Mutations in a nanobody modelled against a bacterial IS200/IS605 family transposase

The starting design is a 121-residue nanobody that sits against a largely helical patch of an IS200/IS605 family transposase. Every structure and outcome here comes from computation, and none from an assay.

Target sequence: MDEQYIHEEHAVHHMLYHIIFCPKRRRKVLVGKVADRFEQIAREVAREHEWQIVELAVQPDHVHLFIQANPYTLPTDIPRLIKGRSSRFLREEFPFLAKMPSLWTRSTFYSTAGFVSQHTIQKYIERQSRS

Starting nanobody: QVQLVESGGGLVQAGGSLRLSCAASGFTFSDYSMYWYRQAPGKEREWVAAISGSSQFIRYADSVKGRFTISRDNAKNTVYLQMNSLKPEDTAVYYCNVKLLDEGAKVRNYWGQGTQVTVSA

Folding the sequences together gives this model.
Amino acid sequence: MDEQYIHEEHAVHHMLYHIIFCPKRRRKVLVGKVADRFEQIAREVAREHEWQIVELAVQPDHVHLFIQANPYTLPTDIPRLIKGRSSRFLREEFPFLAKMPSLWTRSTFYSTAGFVSQHTIQKYIERQSRS
Amino acid sequence: QVQLVESGGGLVQAGGSLRLSCAASGFTFSDYSMYWYRQAPGKEREWVAAISGSSQFIRYADSVKGRFTISRDNAKNTVYLQMNSLKPEDTAVYYCNVKLLDEGAKVRNYWGQGTQVTVSA
């Protein structure tokens, strides 16, 4: 059995962000081929900008992204690009998504470092049900 | 029709201060991060500072931390760079920048014309 690895990131020149965002009205659309395609898009964006995805968890109704970026990338820049590209291509490739007024809510949850409780995360996600 | 217009550059002695301004138009200013870059003669353009739309996130290059302060006034669509304790190596053309997404979700950079800052020894 492999040892369990604990990862801590404290790089002075790279910033570590915990980012969460949801489909519009928290619809459970991130499943199957949609989830696979979203992950491909997110990893492509990260590669283009030399961001390092530490962890990406795609749930049916939210995305949980733990990502490292350079100092000149602000945490708001990351989801703007990932949400923008994925909305464009997913709505073109999966017609049922084009019926939504938008793929993603306008809001995004950010944490710049440290612990974020599951309670805090769950409260954020629950608020997205009506967005 | 994105426009960025820098002002406030000039000649100053080492140890002095200057405040740069950048008036922005043609996009929803409060939605986007704003950036300052600079370019010294014979050098590549380098990043100096960044501020998010709500000012919640602010970053500085190591070379200017503690000396420069970025801020913004969303009511005036203006971003500022307060430069204190200036050194001759801060001599450069300073540029305001915004990074917008085009239709293909690719970043497009918009730049102002720049403002010259010269720091004499």
């Amino acid at each position: 059995m492999d040892e369990q690895y604990i990862h801590e990131e404290h790089a002075v020149h790279h910033m570590l962000y915990h980012i969460i965002f949801c489909p519009k009205r928290r619809r459970k659309v991130l499943v199957g081929k949609v989830a696979d395609r979203f992950e491909q898009i997110a990893r492509e964006v990260a590669r283009e900008h030399e961001w390092q995805i530490v962890e990406l968890a795609v749930q049916p109704d939210h995305v949980h992204l733990f990502i490292q970026a350079n100092p000149y990338t602000l945490p708001t820049d990351i989801p703007r690009l990932i949400k923008g590209r994925s909305s464009r291509f997913l709505r073109e490739e999966f017609p049922f998504l084009a019926k939504m007024p938008s793929l993603w809510t306008r809001s995004t949850f950010y944490s710049t470092a440290g612990f974020v409780s599951q309670h805090t995360i769950q409260k954020y996600i629950e608020r997205q049900s009506r967005s | 029709q994105v426009q960025l217009v820098e002002s406030g550059g000039g000649l100053v002695q080492a140890g002095g201060s200057l405040r740069l301004s950048c008036a922005a138009s043609g996009f929803t200013f409060s939605d986007y991060s704003m950036y300052w870059y600079r370019q010294a003669p014979g050098k590549e353009r380098e990043w100096v500072a960044a501020i998010s739309g709500s000012s919640q996130f602010i970053r500085y290059a190591d070379s200017v931390k503690g000396r420069f302060t970025i801020s913004r006034d969303n009511a005036k669509n203006t971003v500022y760079l307060q430069m204190n304790s200036l050194k001759p190596e801060d001599t450069a053309v300073y540029y305001c920048n915004v990074k917008l997404l085009d239709e293909g979700a690719k970043v497009r950079n918009y730049w102002g014309q720049g403002t010259q800052v010269t720091v004499s020894a």

Residues are numbered sequentially along each chain, not by an antibody scheme. In the binder's CDR1, S33 and Y35 hydrogen-bond to target D77, while D31 and Y32 meet target R80. CDR2 and framework W47 cover the target stretch from P71 to T76, and CDR3 lies against target L81 and R85. All mutations are in the binder, and each design is built on and compared with the best so far, called the template.

Introduced into the template, E103D/A105G produces a predicted loss in binding. D103 gains a backbone hydrogen bond to target R88, and G105 keeps the one to target R85 but no longer packs against that residue. Losing the alanine methyl group and loosening the loop may outweigh the new bond, though the two mutations are not separated.

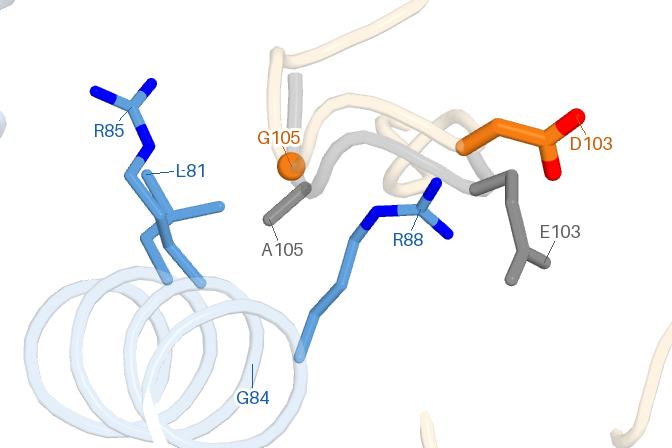
E103D/A105G near target R85 and R88, with old side chains gray, new ones orange and target residues blue. Each close-up shows one of several predicted models, with close polar atoms joined by dashes; a bond that most other predictions lack is treated as absent in the text.

F57Y is predicted to make the binder stick much less tightly. Binder F57, in CDR2, packs against target P75, T76 and Y110, whereas the tyrosine variant has no reliable placement on the target. Only a hydroxyl is added, which suggests that the site tolerates little extra length or polarity.

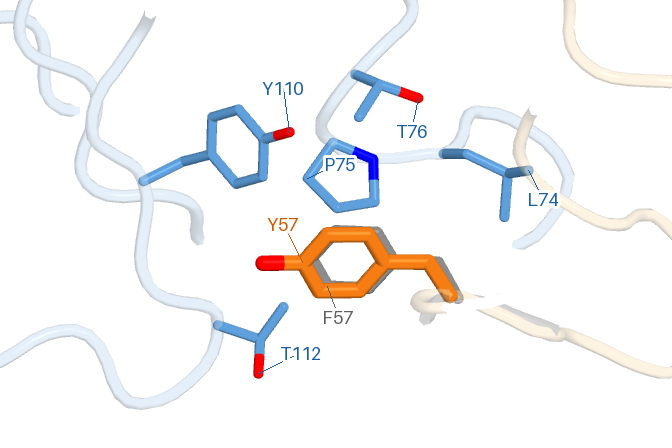
F57Y beside target P75, T76 and Y110.

The A50I/K106E mutations severely compromise predicted affinity. In the template, binder A50 rests on target L74, and binder K106 forms a salt bridge with target E48 while lying close to target R85. Isoleucine could crowd L74, and glutamate could repel E48, but no dependable complex emerges to distinguish these possibilities.

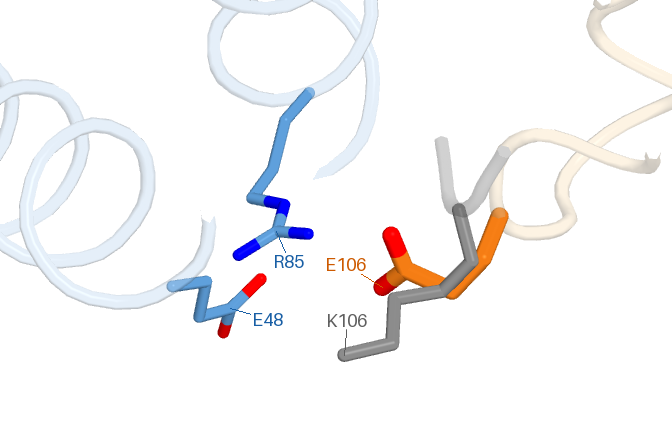
K106E laid onto the template's pose, near target E48 and R85.

With F57M, binding is expected to fall far below that of the template. Methionine is hydrophobic, yet the model cannot place this variant with confidence. A flexible chain is probably a poor substitute for a flat, rigid ring against target P75 and Y110.

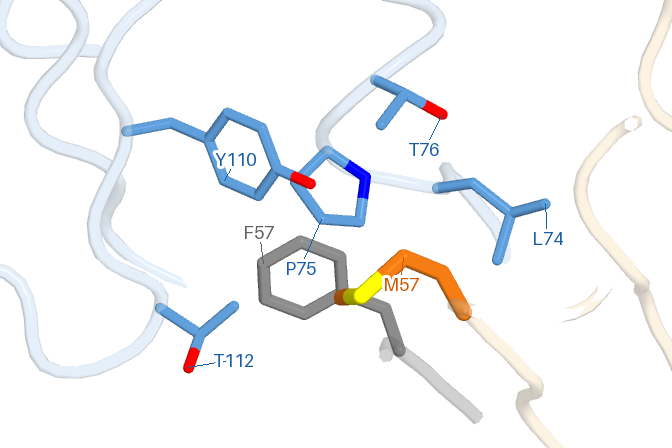
F57M beside target P75, T76 and Y110.

For predicted binding, D31T/L101K is strongly detrimental, and the binder's position becomes uncertain. Binder D31 bonds to target R80 through its backbone, which threonine could in principle also do. L101K, however, puts a positive charge where leucine packs on target L81, near target R80 and R85, making it the likelier cause, though this is not tested alone.

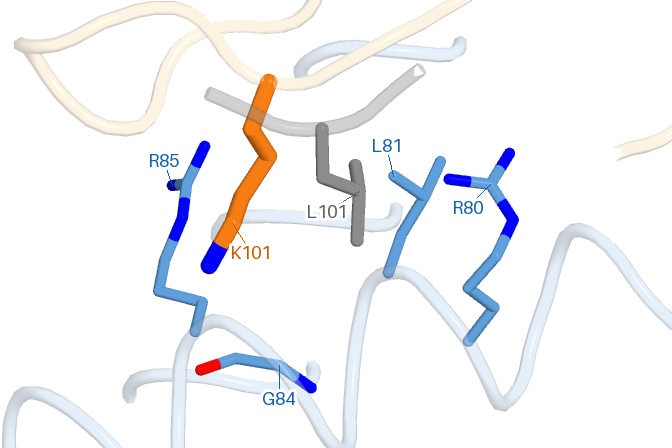
L101K among target R80, L81, G84 and R85.

Y32N/S33G gives a better predicted binder and becomes the template. N32 hydrogen-bonds to target R80 where tyrosine only packed, while G33 gives up the serine's bond to target D77. Neighboring contacts shift too: binder Y35 settles on target L74, binder S52 meets target T76, and binder D31 trades its bond to R80 for a salt bridge with target R106. Binder R59 leaves L74. Smaller side chains may let CDR1 seat more closely, but the gain belongs to the pair.

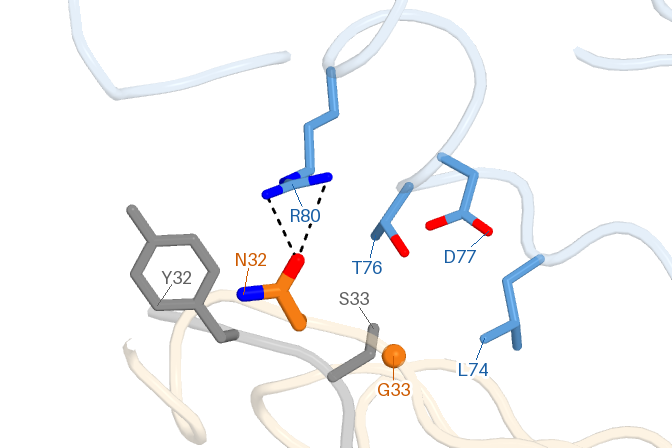
Y32N/S33G near target L74, T76, D77 and R80.

Placed in this new template, N32W/G104S lowers predicted binding. Tryptophan packs on target R80 but forfeits the asparagine's hydrogen bond, while binder position 104 only grazes target R88 and F89 with either residue. The lost bond may matter, although serine could also restrict the CDR3 backbone.

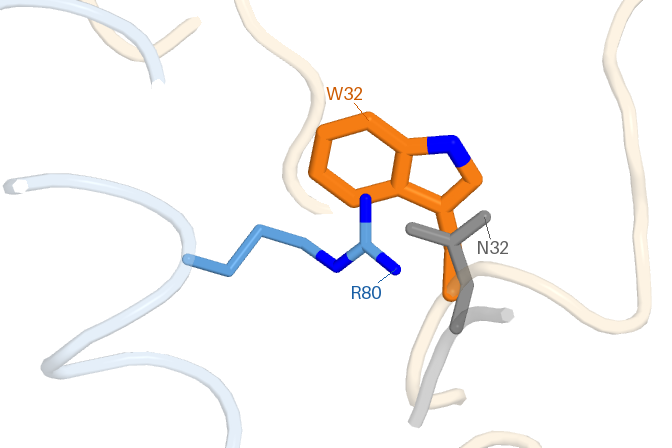
N32W beside target R80.

L101F/K106E leaves the binder sticking about as tightly as before in the model. F101 keeps the contact with target L81 and exchanges target G84 for D77 and R80. Binder D31 returns to target R80 from R106, and binder S52 leaves target T76. Binder K106 has only a marginal contact with target R85 in this template and no salt bridge, which may explain why its charge can be reversed.

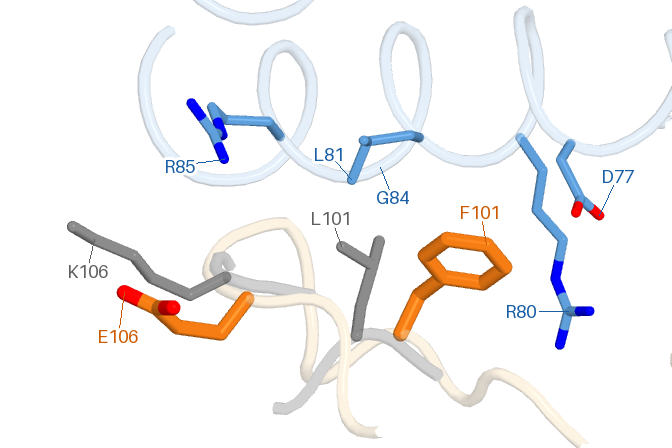
L101F/K106E near target D77, R80, L81 and R85.

The M34G/A50W mutations sharply reduce predicted affinity and leave no trustworthy pose. Tryptophan is far larger than the alanine that fits against target L74. Binder M34 scarcely reaches the target, but this position usually points into the nanobody core, so glycine may also weaken support for CDR1.

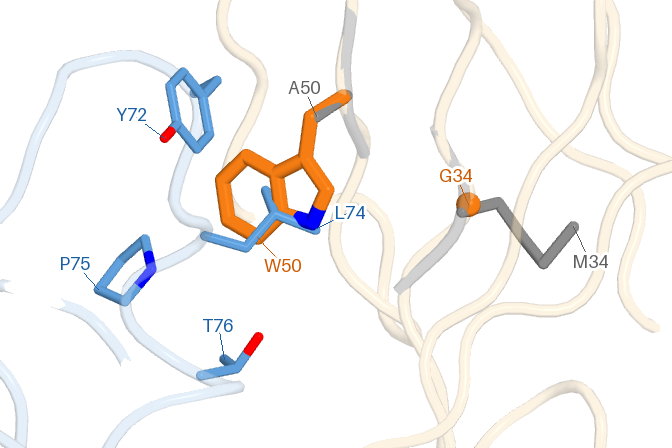
M34G/A50W laid onto the template's pose, near target Y72, L74, P75 and T76.

Once G33E/F57W is introduced, binding is expected to drop steeply. E33 makes many new contacts, including hydrogen bonds to target T76 and the D77 backbone and a salt bridge with target R80, but it brings its negative charge close to D77. W57 keeps target P75 and Y110 and swaps T76 for T112, while binder R59 replaces Y35 on target L74. Charge repulsion, the oversized ring or both may cancel the value of the added contacts.

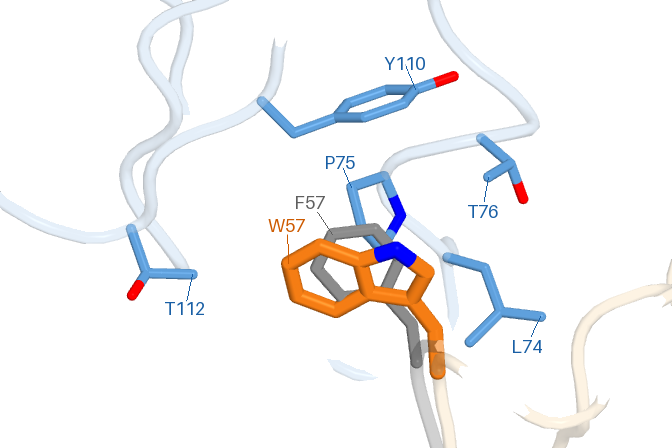
F57W beside target P75, T76, Y110 and T112.

For predicted binding, K99Q/N109D is neutral, and the template is kept. Binder position 99 bonds to target R80 through its backbone, which glutamine preserves, and position 109 makes no consistent target contact. Binder A105 picks up packing on target F89 without evident benefit.

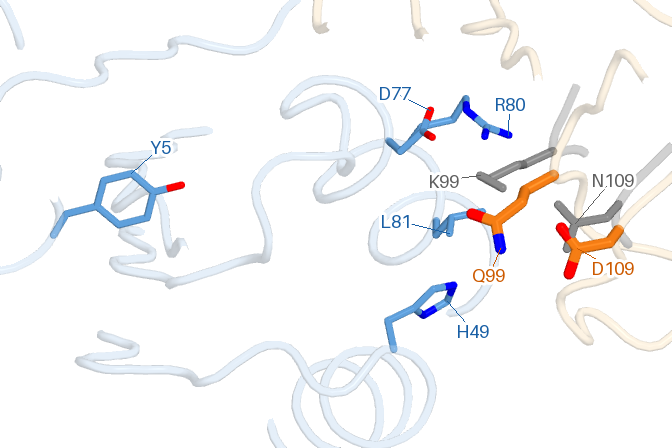
K99Q/N109D with target H49, D77, R80 and L81.

F57R yields a far worse predicted binder, with no well-defined complex. Arginine replaces the ring that packs on target P75, T76 and Y110 with a long, charged chain, which is presumably costly to bury on this largely nonpolar surface.

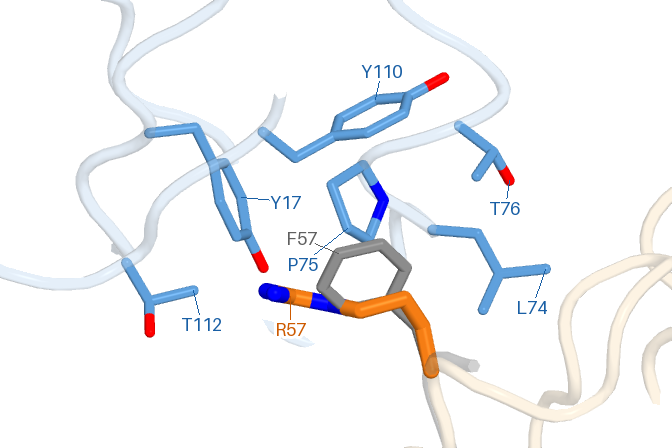
F57R laid onto the template's pose, near target P75, T76 and Y110.

Added to the template, E103P/Y110L produces no net change in predicted binding and is not retained. Proline preserves the backbone hydrogen bond that binder E103 now makes to target R88, so the acidic side chain appears dispensable. The binder's own Y110 has no stable target contact, nor does its replacement. Binder Y35 gains some packing on target D77.

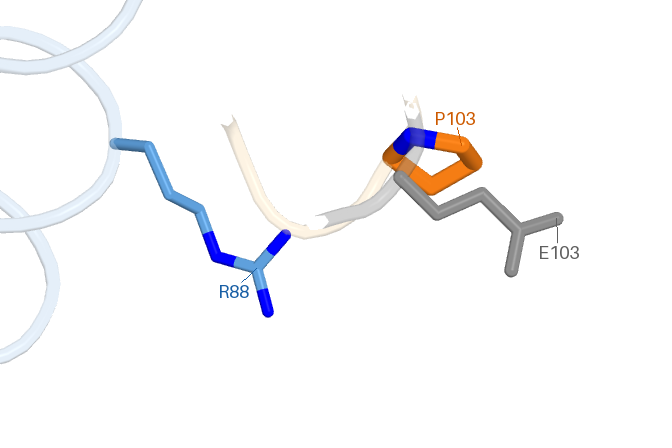
E103P beside target R88.

G33Y/Y110F is predicted to make the binder stick far less tightly, and its pose is unresolved. Binder position 110 lies off the interface and has already tolerated leucine. The likelier problem is a tyrosine ring forced into the narrow space between binder G33 and target L74.

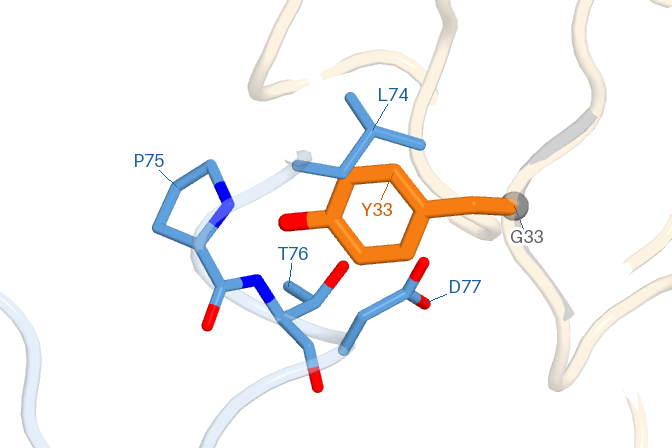
G33Y laid onto the template's pose, near target L74, T76 and D77.

The M34I mutation boosts predicted affinity and is carried into the template. Both residues make only glancing contact with target L74. Binder A105 gains packing on target F89, but that also occurs with the neutral K99Q/N109D, so the contacts do not explain the result. A branched hydrophobic side chain may steady CDR1 from within.

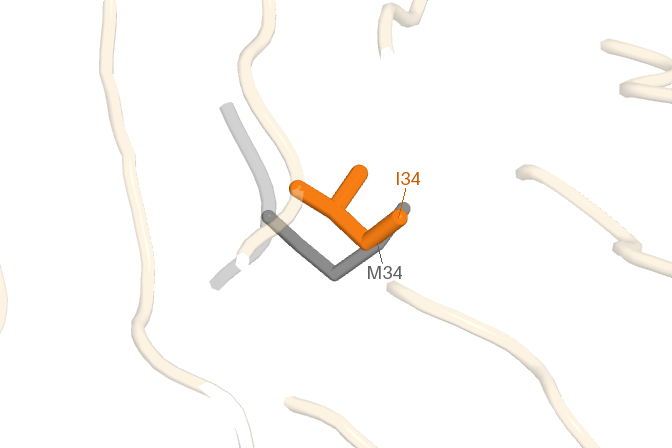
M34I, with no target residue close enough to be drawn.

With N32Y/V107T, binding is expected to stay level, so the template stands. Y32 reverts from hydrogen bonding to packing on target R80. T107 keeps the valine's packing on target H49 and L81 and adds a hydrogen bond to H49, while binder K106 again lies near target E48 and R85. The lost and gained bonds may offset each other, or both may matter little.

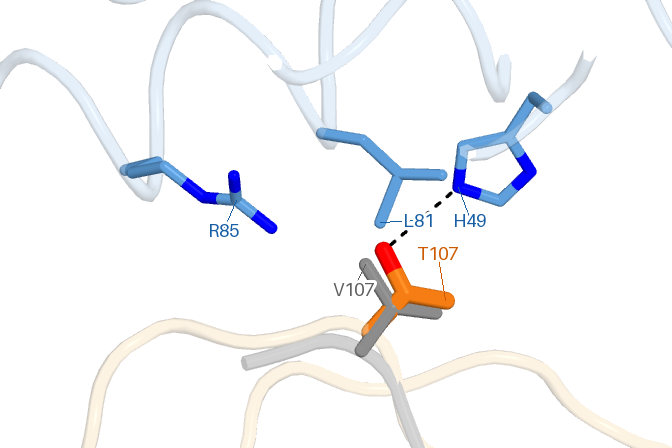
V107T near target H49, L81 and R85.

For predicted binding, R59L/V107T is beneficial and is adopted. L59 gives up the arginine's hydrogen bond to target Y17 and packs on target L74, extending the nonpolar cover around that residue. T107 again bonds to target H49, as a near match to valine in shape that also offers a hydroxyl. Neither mutation is tested alone, so the credit is shared.

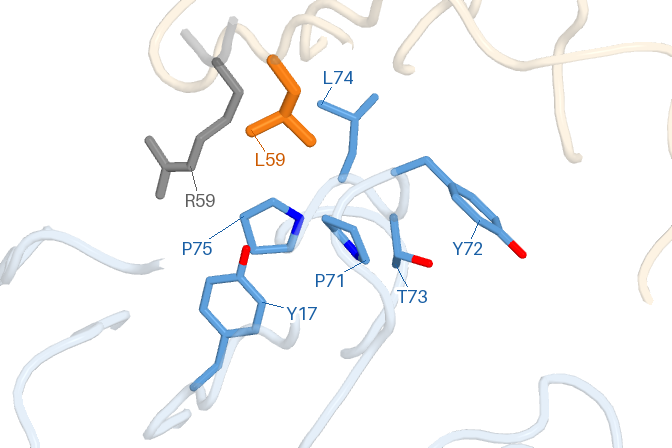
R59L near target Y17, Y72 and L74.

I34D/F57M gives a worse predicted binder. M57 still packs on target P75, T76 and Y110 and exchanges target I6 for Y5, but it lacks the ring. D34 remains at the margin of target L74 and probably puts a charge into the binder's core. Either mutation could account for the loss.

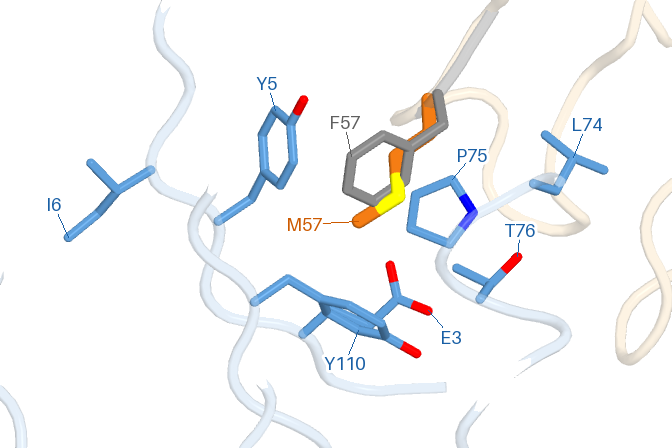
F57M among target Y5, I6, P75, T76 and Y110.

The best design overall carries Y32N/S33G/M34I/R59L/V107T. Its predicted binding is far better than that of the starting design, and its interface is modelled with confidence.

Final nanobody: QVQLVESGGGLVQAGGSLRLSCAASGFTFSDNGIYWYRQAPGKEREWVAAISGSSQFILYADSVKGRFTISRDNAKNTVYLQMNSLKPEDTAVYYCNVKLLDEGAKTRNYWGQGTQVTVSA

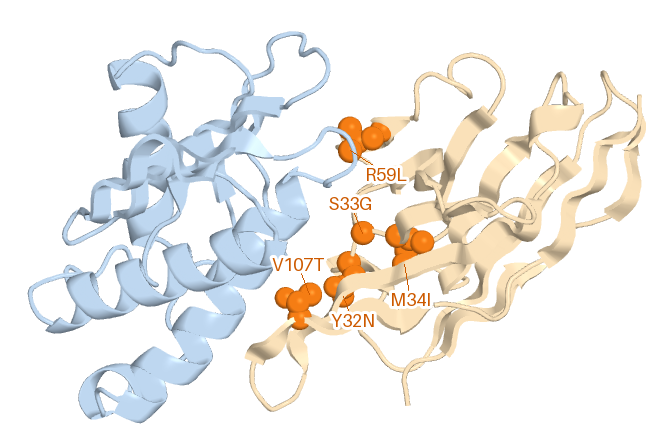
The final complex, with the target pale blue, the binder pale orange and side chains that differ from the start as orange spheres.

The predictions favor a binder that covers target L74, P75 and T76 with closely fitted, mostly nonpolar side chains. Phenylalanine at binder position 57 is the clearest preference, since every design replacing it fares worse. Alanine at 50, leucine at 59 and tyrosine at 35 surround target L74, and that tyrosine also bonds to target D77. In CDR1, the favored combination is asparagine at 32 facing target R80, glycine at 33 and isoleucine at 34.

Along the target helix from R80 to F89, the models favor a hydrophobic residue at binder position 101, alanine at 105 and intact backbone hydrogen bonds from 99, 103 and 105. Threonine at 107 suits target H49 and L81, while the side chains at binder positions 99, 103, 106, 109 and 110 appear more permissive. The predictions argue against bulk at 33 or 50, acid near target D77, glycine or charge at 34 and lysine at 101, although each of these comes from a design with a second mutation.